A site made of β-strands and short loops confronts a binder with mixed chemistry: aromatic rings, charged side chains and backbone polar groups lie close together, and whatever covers them must make up for the water it displaces. Here the target is a DUF1508 domain-containing protein from Micromonosporaceae, and the binder is a nanobody (VHH). All structures and binding outcomes here are predictions computed by a model, not measured values.

Target sequence: MEQRKHWWNGKWGRAARKDVYLRVSGDQWYVEQRAGGAEGVSHFFEYSSEEDALNTVRMLLAAPGDWRELSVRPPSR

Starting nanobody: EVQLLESGGGEVQPGGSLRLSCAASGFTVSSAPMSWYRQAPGKQREWVSLILNKEPPFYAESVKGRFTISRDNAKNTLYLQMSSLRAEDTAVYYCVRHRSKFVSTDPNTLDYWGQGTLVTVKP

Predicted starting complex, target first:
């Protein structure tokens, strides 16, 4: 699985922090919305196209926050 | 009737490995998203791993690189291969079937739990 993009709403702590991840593996695209950082809860979405996944990302980033894109490291072998 | 039966738990030294199994009946393991959860003594249930339709799976940050979730469709069984085990991995492990392709890891939104299998990592 390759992580393509990562967004953060600019907030800290379990009550306020949101992250959105866009990932791909083969022909399948994945969006994860994570609430509360590393120990939080997530919602996972699976799509057969990048366009559908990006539509979901845009919907998620419409939520309040100072959303910013964070750097993504290439996957390890 | 949907049933999930976990097994493979036991005692292990730090750095050791265990493979947990979840035998399913009443549905096909490849037909629904499935997860592993764990509950340490005195703590709430915590999501560990999720497998959706195919590959690849997803993992909680605390277990990435150490745990691997997989399915064997012929045996209708879900697995969790655990390695590099630590004391904080001590917990009862549960497998779960999700009802929807839009998966939440919040344990209060889940149905169809297994009975659990205890993993103890010795100090």
């Amino acid at each position: 699985m390759e992580q393509r993009k990562h967004w953060w709403n600019g907030k800290w702590g379990r009550a306020a922090r949101k992250d959105v991840y866009l990932r791909v593996s083969g022909d399948q695209w994945y969006v994860e919305q994570r609430a509360g950082g590393a120990e939080g809860v997530s919602h996972f979405f699976e799509y057969s196209s990048e366009e559908d996944a990006l539509n979901t990302v845009r919907m998620l980033l419409a939520a309040p926050g100072d959303w910013r894109e964070l750097s993504v490291r290439p996957p390890s072998r | 009737e949907v049933q999930l039966l976990e097994s493979g738990g036991g005692e292990v030294q730090p750095g050791g490995s265990l493979r947990l199994s979840c035998a399913a009946s009443g549905f096909t393991v490849s037909s629904a998203p499935m997860s592993w959860y764990r509950q340490a003594p005195g703590k709430q249930r915590e999501w560990v791993s999720l497998i959706l339709n195919k590959e690849p799976p997803f993992y909680a940050e605390s277990v990435k690189g150490r745990f691997t979730i997989s399915r064997d469709n012929a045996k209708n069984t879900l697995y969790l291969q655990m390695s590099s085990l630590r004391a904080e991995d001590t917990a009862v492990y549960y497998c779960v079937r999700h009802r929807s392709k839009f998966v939440s890891t919040d344990p209060n939104t889940l149905d169809y739990w297994g009975q659990g299998t205890l993993v103890t990592v010795k100090p």

Residues are numbered sequentially along each chain, not by an antibody scheme. Each mutant is made from, and compared with, the best design so far, called the working design.

The first mutant, N53I+T105L, exchanges polar side chains for hydrophobic ones in the binder's CDR2 and CDR3 loops. The starting design has no reliable placement on the target, so neither original residue has assignable contacts. The mutant ranks lower. Its placement is also uncertain, and the effects of the two replacements cannot be separated.

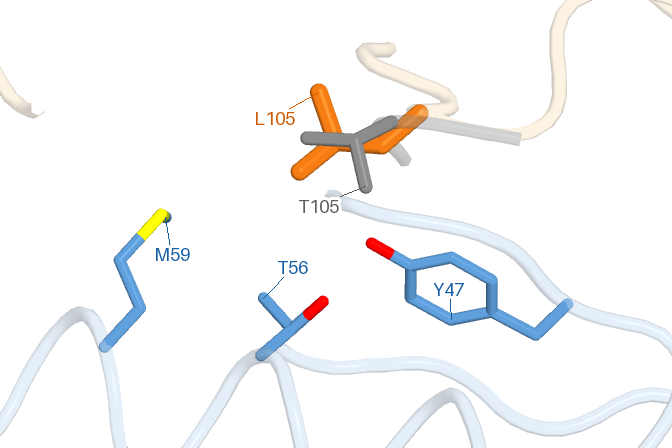
T105L near target Tyr47, Thr56 and Met59, with the old binder laid onto the new pose, the old side chain gray, the new one orange and target residues blue. Only one of the repeated predictions is pictured each time, with dashes for its possible hydrogen bonds; the text counts only contacts that most of the models share.

F102P puts proline in place of a CDR3 phenylalanine whose partners are likewise unknown. Predicted affinity falls. Proline removes an aromatic ring and restricts the backbone, but without a dependable complex no contact explains the result.

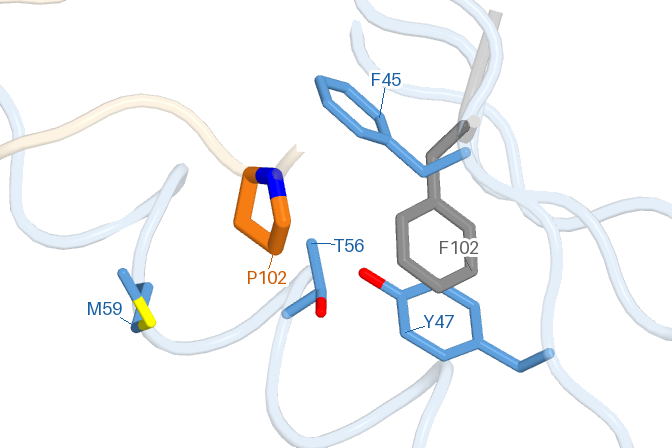
F102P near target Phe45, Tyr47, Thr56 and Met59, with the old binder laid onto the new pose.

In S104R, a small CDR3 serine with no defined contacts becomes a long, positively charged arginine. The calculation disfavors the change. The binding geometry remains unresolved, so the cause is unclear.

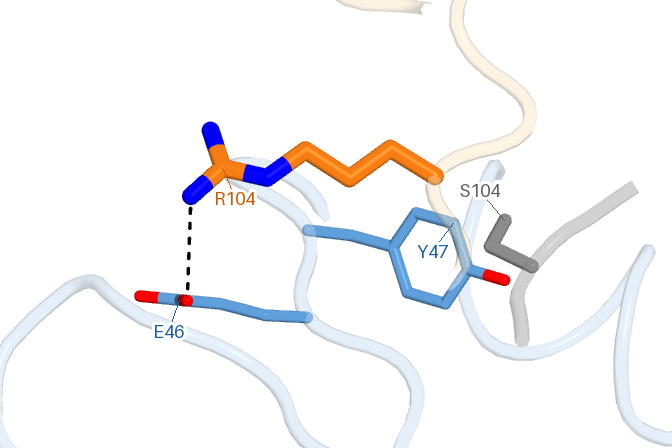
S104R near target Glu46 and Tyr47, with the old binder superimposed on the new pose.

L50E introduces a carboxylate at the start of CDR2, where the leucine cannot be assigned a target neighbor. This replacement is predicted to be deleterious. No trustworthy pose emerges, although the cost of stripping water from a charge is one possible reason.

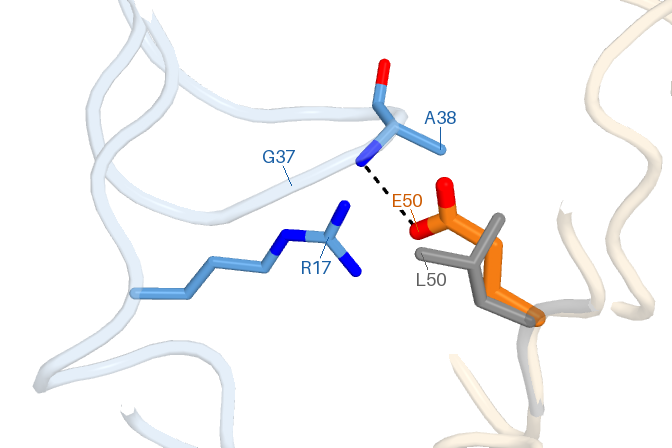
L50E near target Arg17, Gly37 and Ala38, with the old binder superimposed on the new pose.

P56G replaces the first of two consecutive CDR2 prolines, again a residue without known partners. The mutant ranks higher and becomes the working design. The nanobody now has a credible position on the target, with its Gly56 just grazing target Met1 and Tyr30. Such faint contact is unlikely to account for the gain. More plausibly, glycine permits backbone angles that proline forbids, letting neighboring residues settle onto the surface.

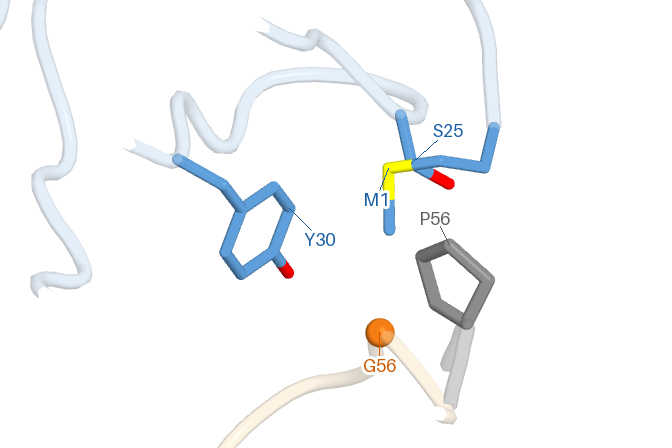
P56G with target Met1, Ser25 and Tyr30.

K54Y+D106V alters both loops. Binder Lys54 lies against target Gln28 and Glu46 and makes a backbone hydrogen bond to the latter, while binder Asp106 rests on target Val41. Predicted affinity falls sharply, and the complex is no longer well defined. The tyrosine may be too bulky, or the aspartate may help shape CDR3, but the pair does not reveal which matters.

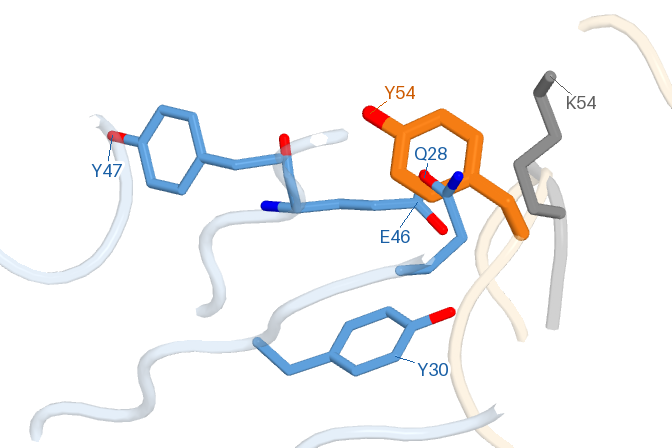
K54Y near target Gln28, Tyr30, Glu46 and Tyr47, with the mutant laid onto the earlier pose.

L52T shortens a CDR2 side chain that sits against target Tyr30 and Glu46. This mutant ranks far lower and cannot be placed reliably. Threonine is smaller and more polar than leucine, and probably fails to cover the target's tyrosine ring.

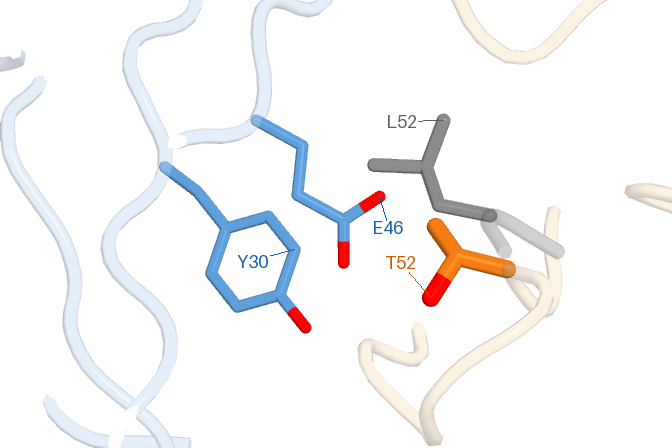
L52T with target Tyr30 and Glu46.

In L50K+G56N, the binder leucine being replaced contacts target Phe44, and the glycine only brushes target Met1 and Tyr30. The combination is strongly disfavored by the calculation, and the pose becomes uncertain. Like the earlier glutamate, lysine puts a charge at position 50, which appears to prefer a hydrocarbon. Asparagine may also restrict the loop at position 56, so either replacement could be responsible.

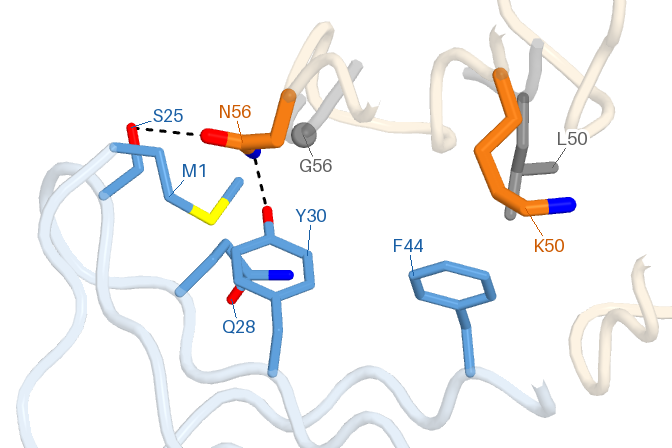
L50K+G56N with target Met1, Ser25, Gln28, Tyr30 and Phe44.

T105S removes a single methyl group from CDR3. Binder Thr105 pairs backbone to backbone with target Ser42, also hydrogen-bonds to that backbone through its hydroxyl, and nestles against target Ser42 and Phe44. The replacement is expected to reduce affinity greatly, and no dependable pose remains. Since serine keeps the hydroxyl, the loss points to threonine's methyl group, which provides packing surface and the β-branching that favors an extended backbone.

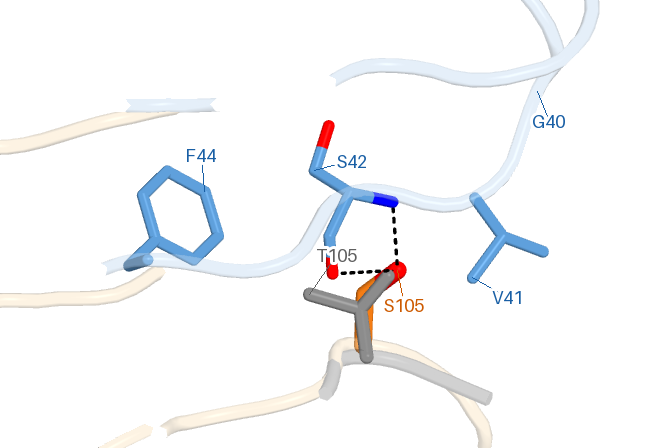
T105S with target Gly40, Val41, Ser42 and Phe44.

L52Q+F58Q places amides at two CDR2 positions. Binder Leu52 touches target Tyr30 and Glu46, and binder Phe58 spans target Met1, Tyr30 and Phe44. The mutant ranks far below the working design and loses its defined placement. Flexible, polar glutamines are presumably poor covers for this aromatic patch, though the share of each is unknown.

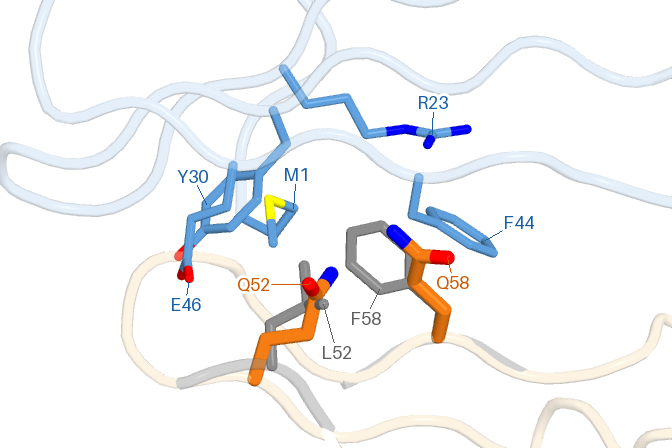
L52Q+F58Q near target Met1, Arg23, Tyr30, Phe44 and Glu46, with the mutant laid onto the earlier pose.

L52F+E55G changes the same leucine, next to target Tyr30 and Glu46, along with binder Glu55, which makes only glancing contact with target Ser25, Tyr30 and Glu46. Predicted affinity rises substantially, and both replacements enter the working design. Binder Phe52 keeps the leucine's partners and also reaches target Phe44, while binder Gly55 lightly touches target Tyr30. Binder Lys54 gives up its packing and backbone hydrogen bond with target Glu46, so these seem dispensable here.

A ring bridging two target aromatics is a reasonable explanation, consistent with the poor showing of the mutants carrying threonine or glutamine at position 52. However, removing binder Glu55 may also relieve repulsion from target Glu46 and loosen the turn. Neither replacement can be credited alone.

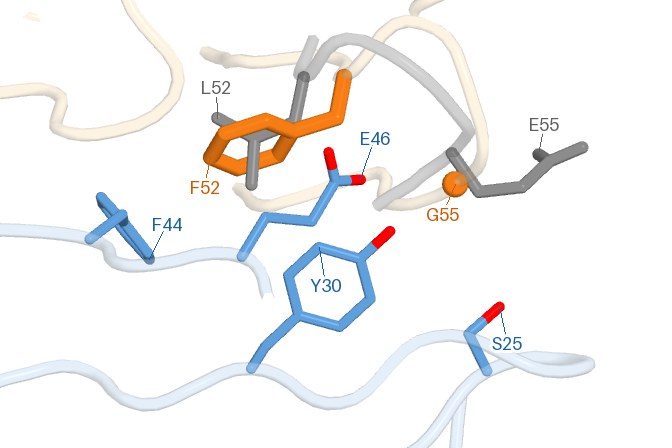
L52F+E55G with target Ser25, Tyr30, Phe44 and Glu46.

V103Q changes a CDR3 residue whose main chain hydrogen-bonds to that of target Phe44. It is predicted to be strongly deleterious, and the binder's position becomes doubtful. Glutamine has the same backbone groups as valine, so the side chain probably acts indirectly, with β-branched valine holding the segment in a strand-like shape.

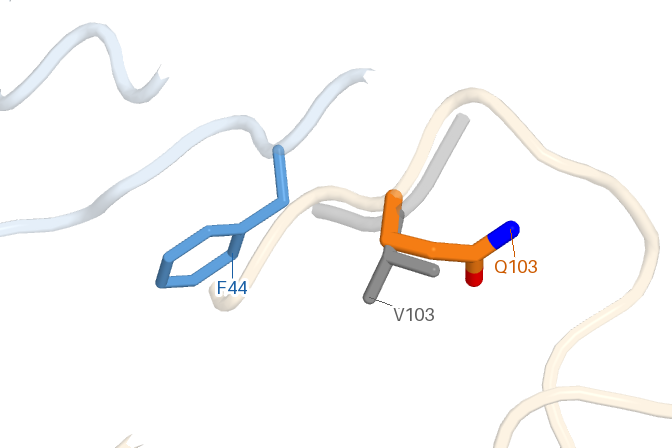
V103Q with target Phe44.

V103M puts a hydrophobic, unbranched side chain at the same position, opposite the backbone of target Phe44. This mutant also ranks far lower. Binder Met103 retains the hydrogen bond and even adds packing against that phenylalanine, so the contacts do not explain the drop. Together, the two replacements suggest that valine's compact, branched shape matters more than hydrophobicity alone.

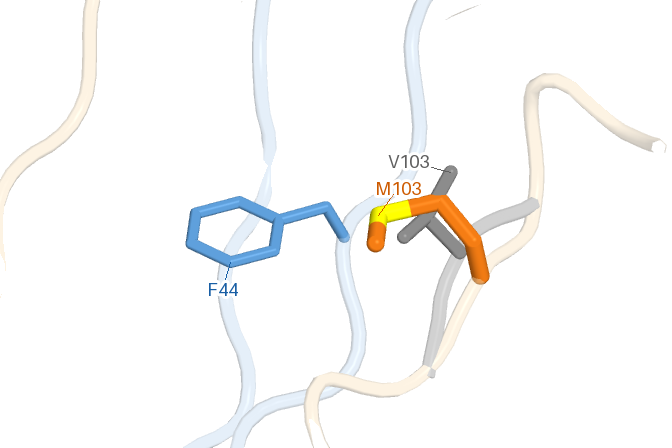
V103M with target Phe44.

F102P is now made in the current working design, where binder Phe102 lies against target His43 and Phe45. The calculation favors it, and it is carried forward. Proline touches the same target residues. In CDR2, Gly56 gains a backbone hydrogen bond to target Ser25, and Phe58 loses contact with target Arg23.

Proline may preorganize CDR3 just ahead of the segment that pairs with the target strand. The same replacement ranks lower in the starting design, which suggests that this rigidity helps only once the altered CDR2 has seated the binder.

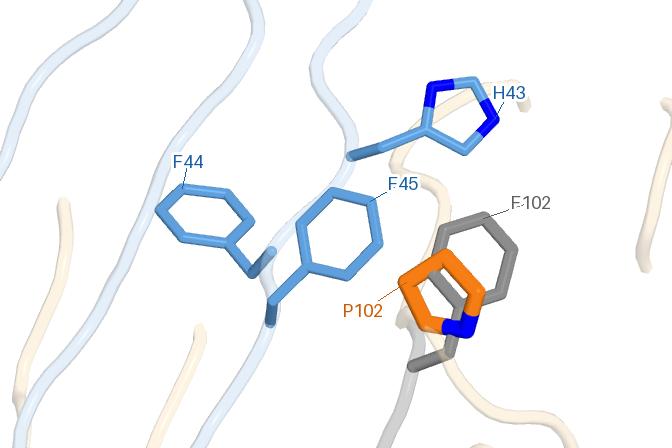
F102P with target His43, Phe44 and Phe45.

G56R+D106G adds a side chain in one loop and removes one in the other. Binder Gly56 has its backbone bond to target Ser25, and binder Asp106 leans on target Val41. Predicted affinity falls steeply. Binder Arg56 contacts target Met1, Ser25 and Tyr30, and binder Phe58 again meets target Arg23, but the bond to Ser25 disappears, as does one from the binder's Gly55 backbone to target Tyr30. Binder Gly106 scarcely reaches target Val41. The added packing apparently cannot repay a disturbed CDR2 turn, the missing aspartate, or both.

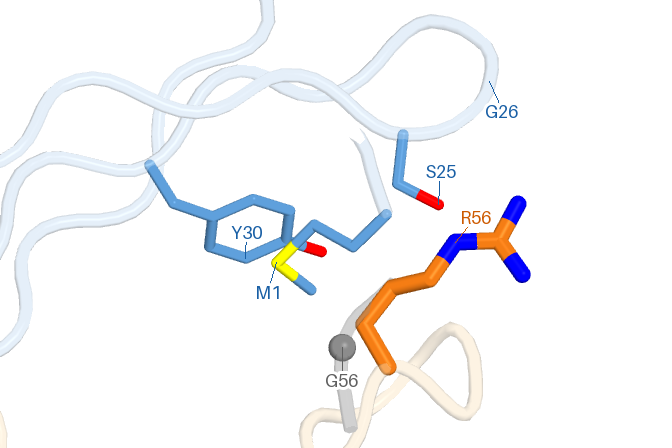
G56R with target Met1, Ser25, Gly26 and Tyr30.

P102Y+T105L replaces the binder proline lying on target His43 and Phe45 and the threonine bonded to target Ser42. The pair is expected to reduce affinity markedly. Binder Tyr102 keeps the packing, and both it and binder Ser104 gain hydrogen bonds to target His43. Binder Leu105 preserves the backbone pairing and packing but has no hydroxyl to offer target Ser42. Farther away, binder Gly56 switches its backbone bond from target Ser25 to Tyr30, binder Gly55 loses its bond to that tyrosine, and the salt bridge from framework Glu61 to target Arg34 breaks. Losing proline's rigidity or threonine's branched, polar shape may shift the whole interface, outweighing the new bonds.

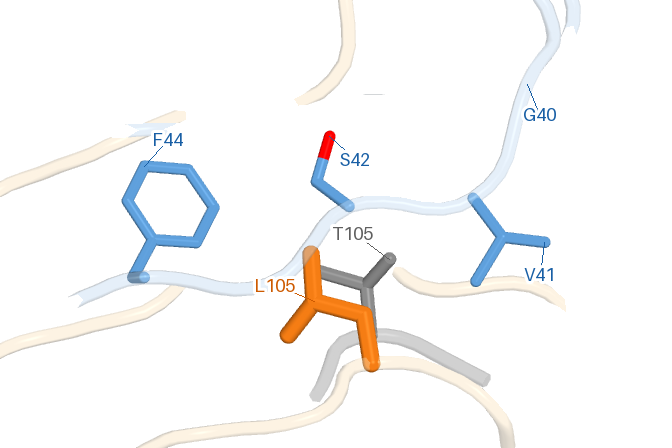
T105L with target Gly40, Val41, Ser42 and Phe44.

F58D+P102M replaces the binder ring that covers target Met1, Tyr30 and Phe44, together with the proline beside target His43 and Phe45. The calculation heavily disfavors this mutant. Binder Asp58 forms a salt bridge with target Arg23 but lies near the like charge of target Glu32, and binder Lys64 comes close to the positive Arg23. Binder Met102 touches only target Phe45. Binder Phe52 trades target Glu46 for Met1, framework Trp47 leaves target Phe44, and the Glu61 salt bridge is lost. The new ion pair is probably poor compensation for lost aromatic packing and added repulsion, although removing the proline may contribute.

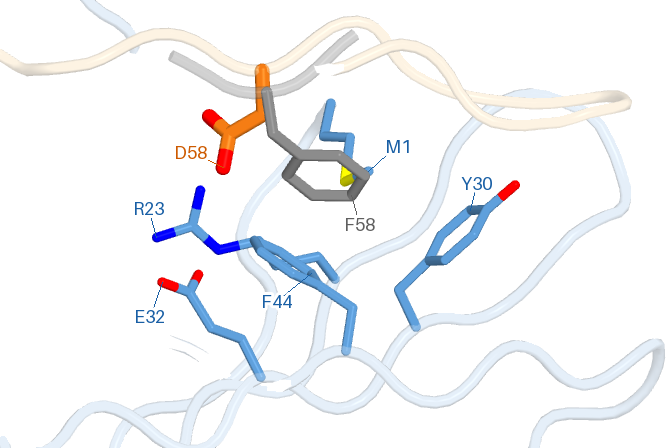
F58D with target Met1, Arg23, Tyr30, Glu32 and Phe44.

The best design overall therefore carries L52F+E55G+P56G+F102P. It ranks far higher than the start, and its interface is predicted with confidence.

Final nanobody: EVQLLESGGGEVQPGGSLRLSCAASGFTVSSAPMSWYRQAPGKQREWVSLIFNKGGPFYAESVKGRFTISRDNAKNTLYLQMSSLRAEDTAVYYCVRHRSKPVSTDPNTLDYWGQGTLVTVKP

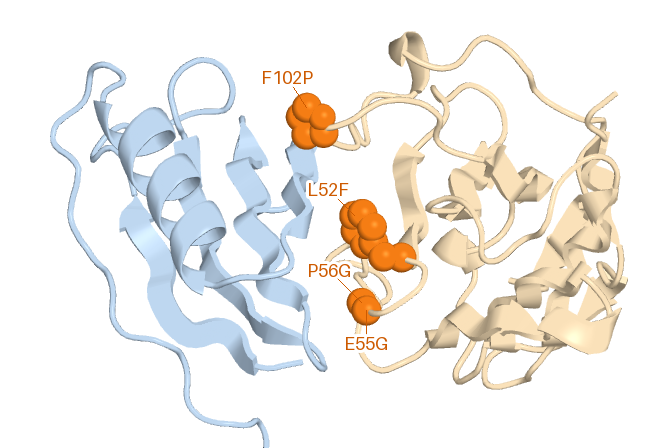
The final complex, with the target pale blue, the binder pale orange and the side chains that differ from the start as orange spheres.

The predictions favor a binder that covers the target's aromatic patch and pairs with its strand. Target Tyr30 and Phe44 call for hydrophobic partners: binder Trp47 and Leu50 against Phe44, and phenylalanines at 52 and 58 against both rings. The intervening turn does best with glycines at 55 and 56, whose backbones hydrogen-bond to target Tyr30 and Ser25.

In CDR3, the favored arrangement is Pro102 against target His43 and Phe45, provided CDR2 is already adapted, followed by β-branched Val103 and Thr105 pairing with the backbone of target Phe44 and Ser42. Position 105 appears to need threonine's methyl group and probably its hydroxyl. Around this core, binder Lys54, Ser104 and Asp106 contact target Gln28, His43 and Val41, respectively, and binder Glu61 pairs with target Arg34, though their individual contributions remain uncertain.

The calculations argue against polar or charged residues at binder positions 50, 52 and 58, proline or larger side chains in place of Gly56, and loss of β-branching at 103 or 105. An added contact is not predicted to help when it comes at the expense of loop shape or aromatic packing.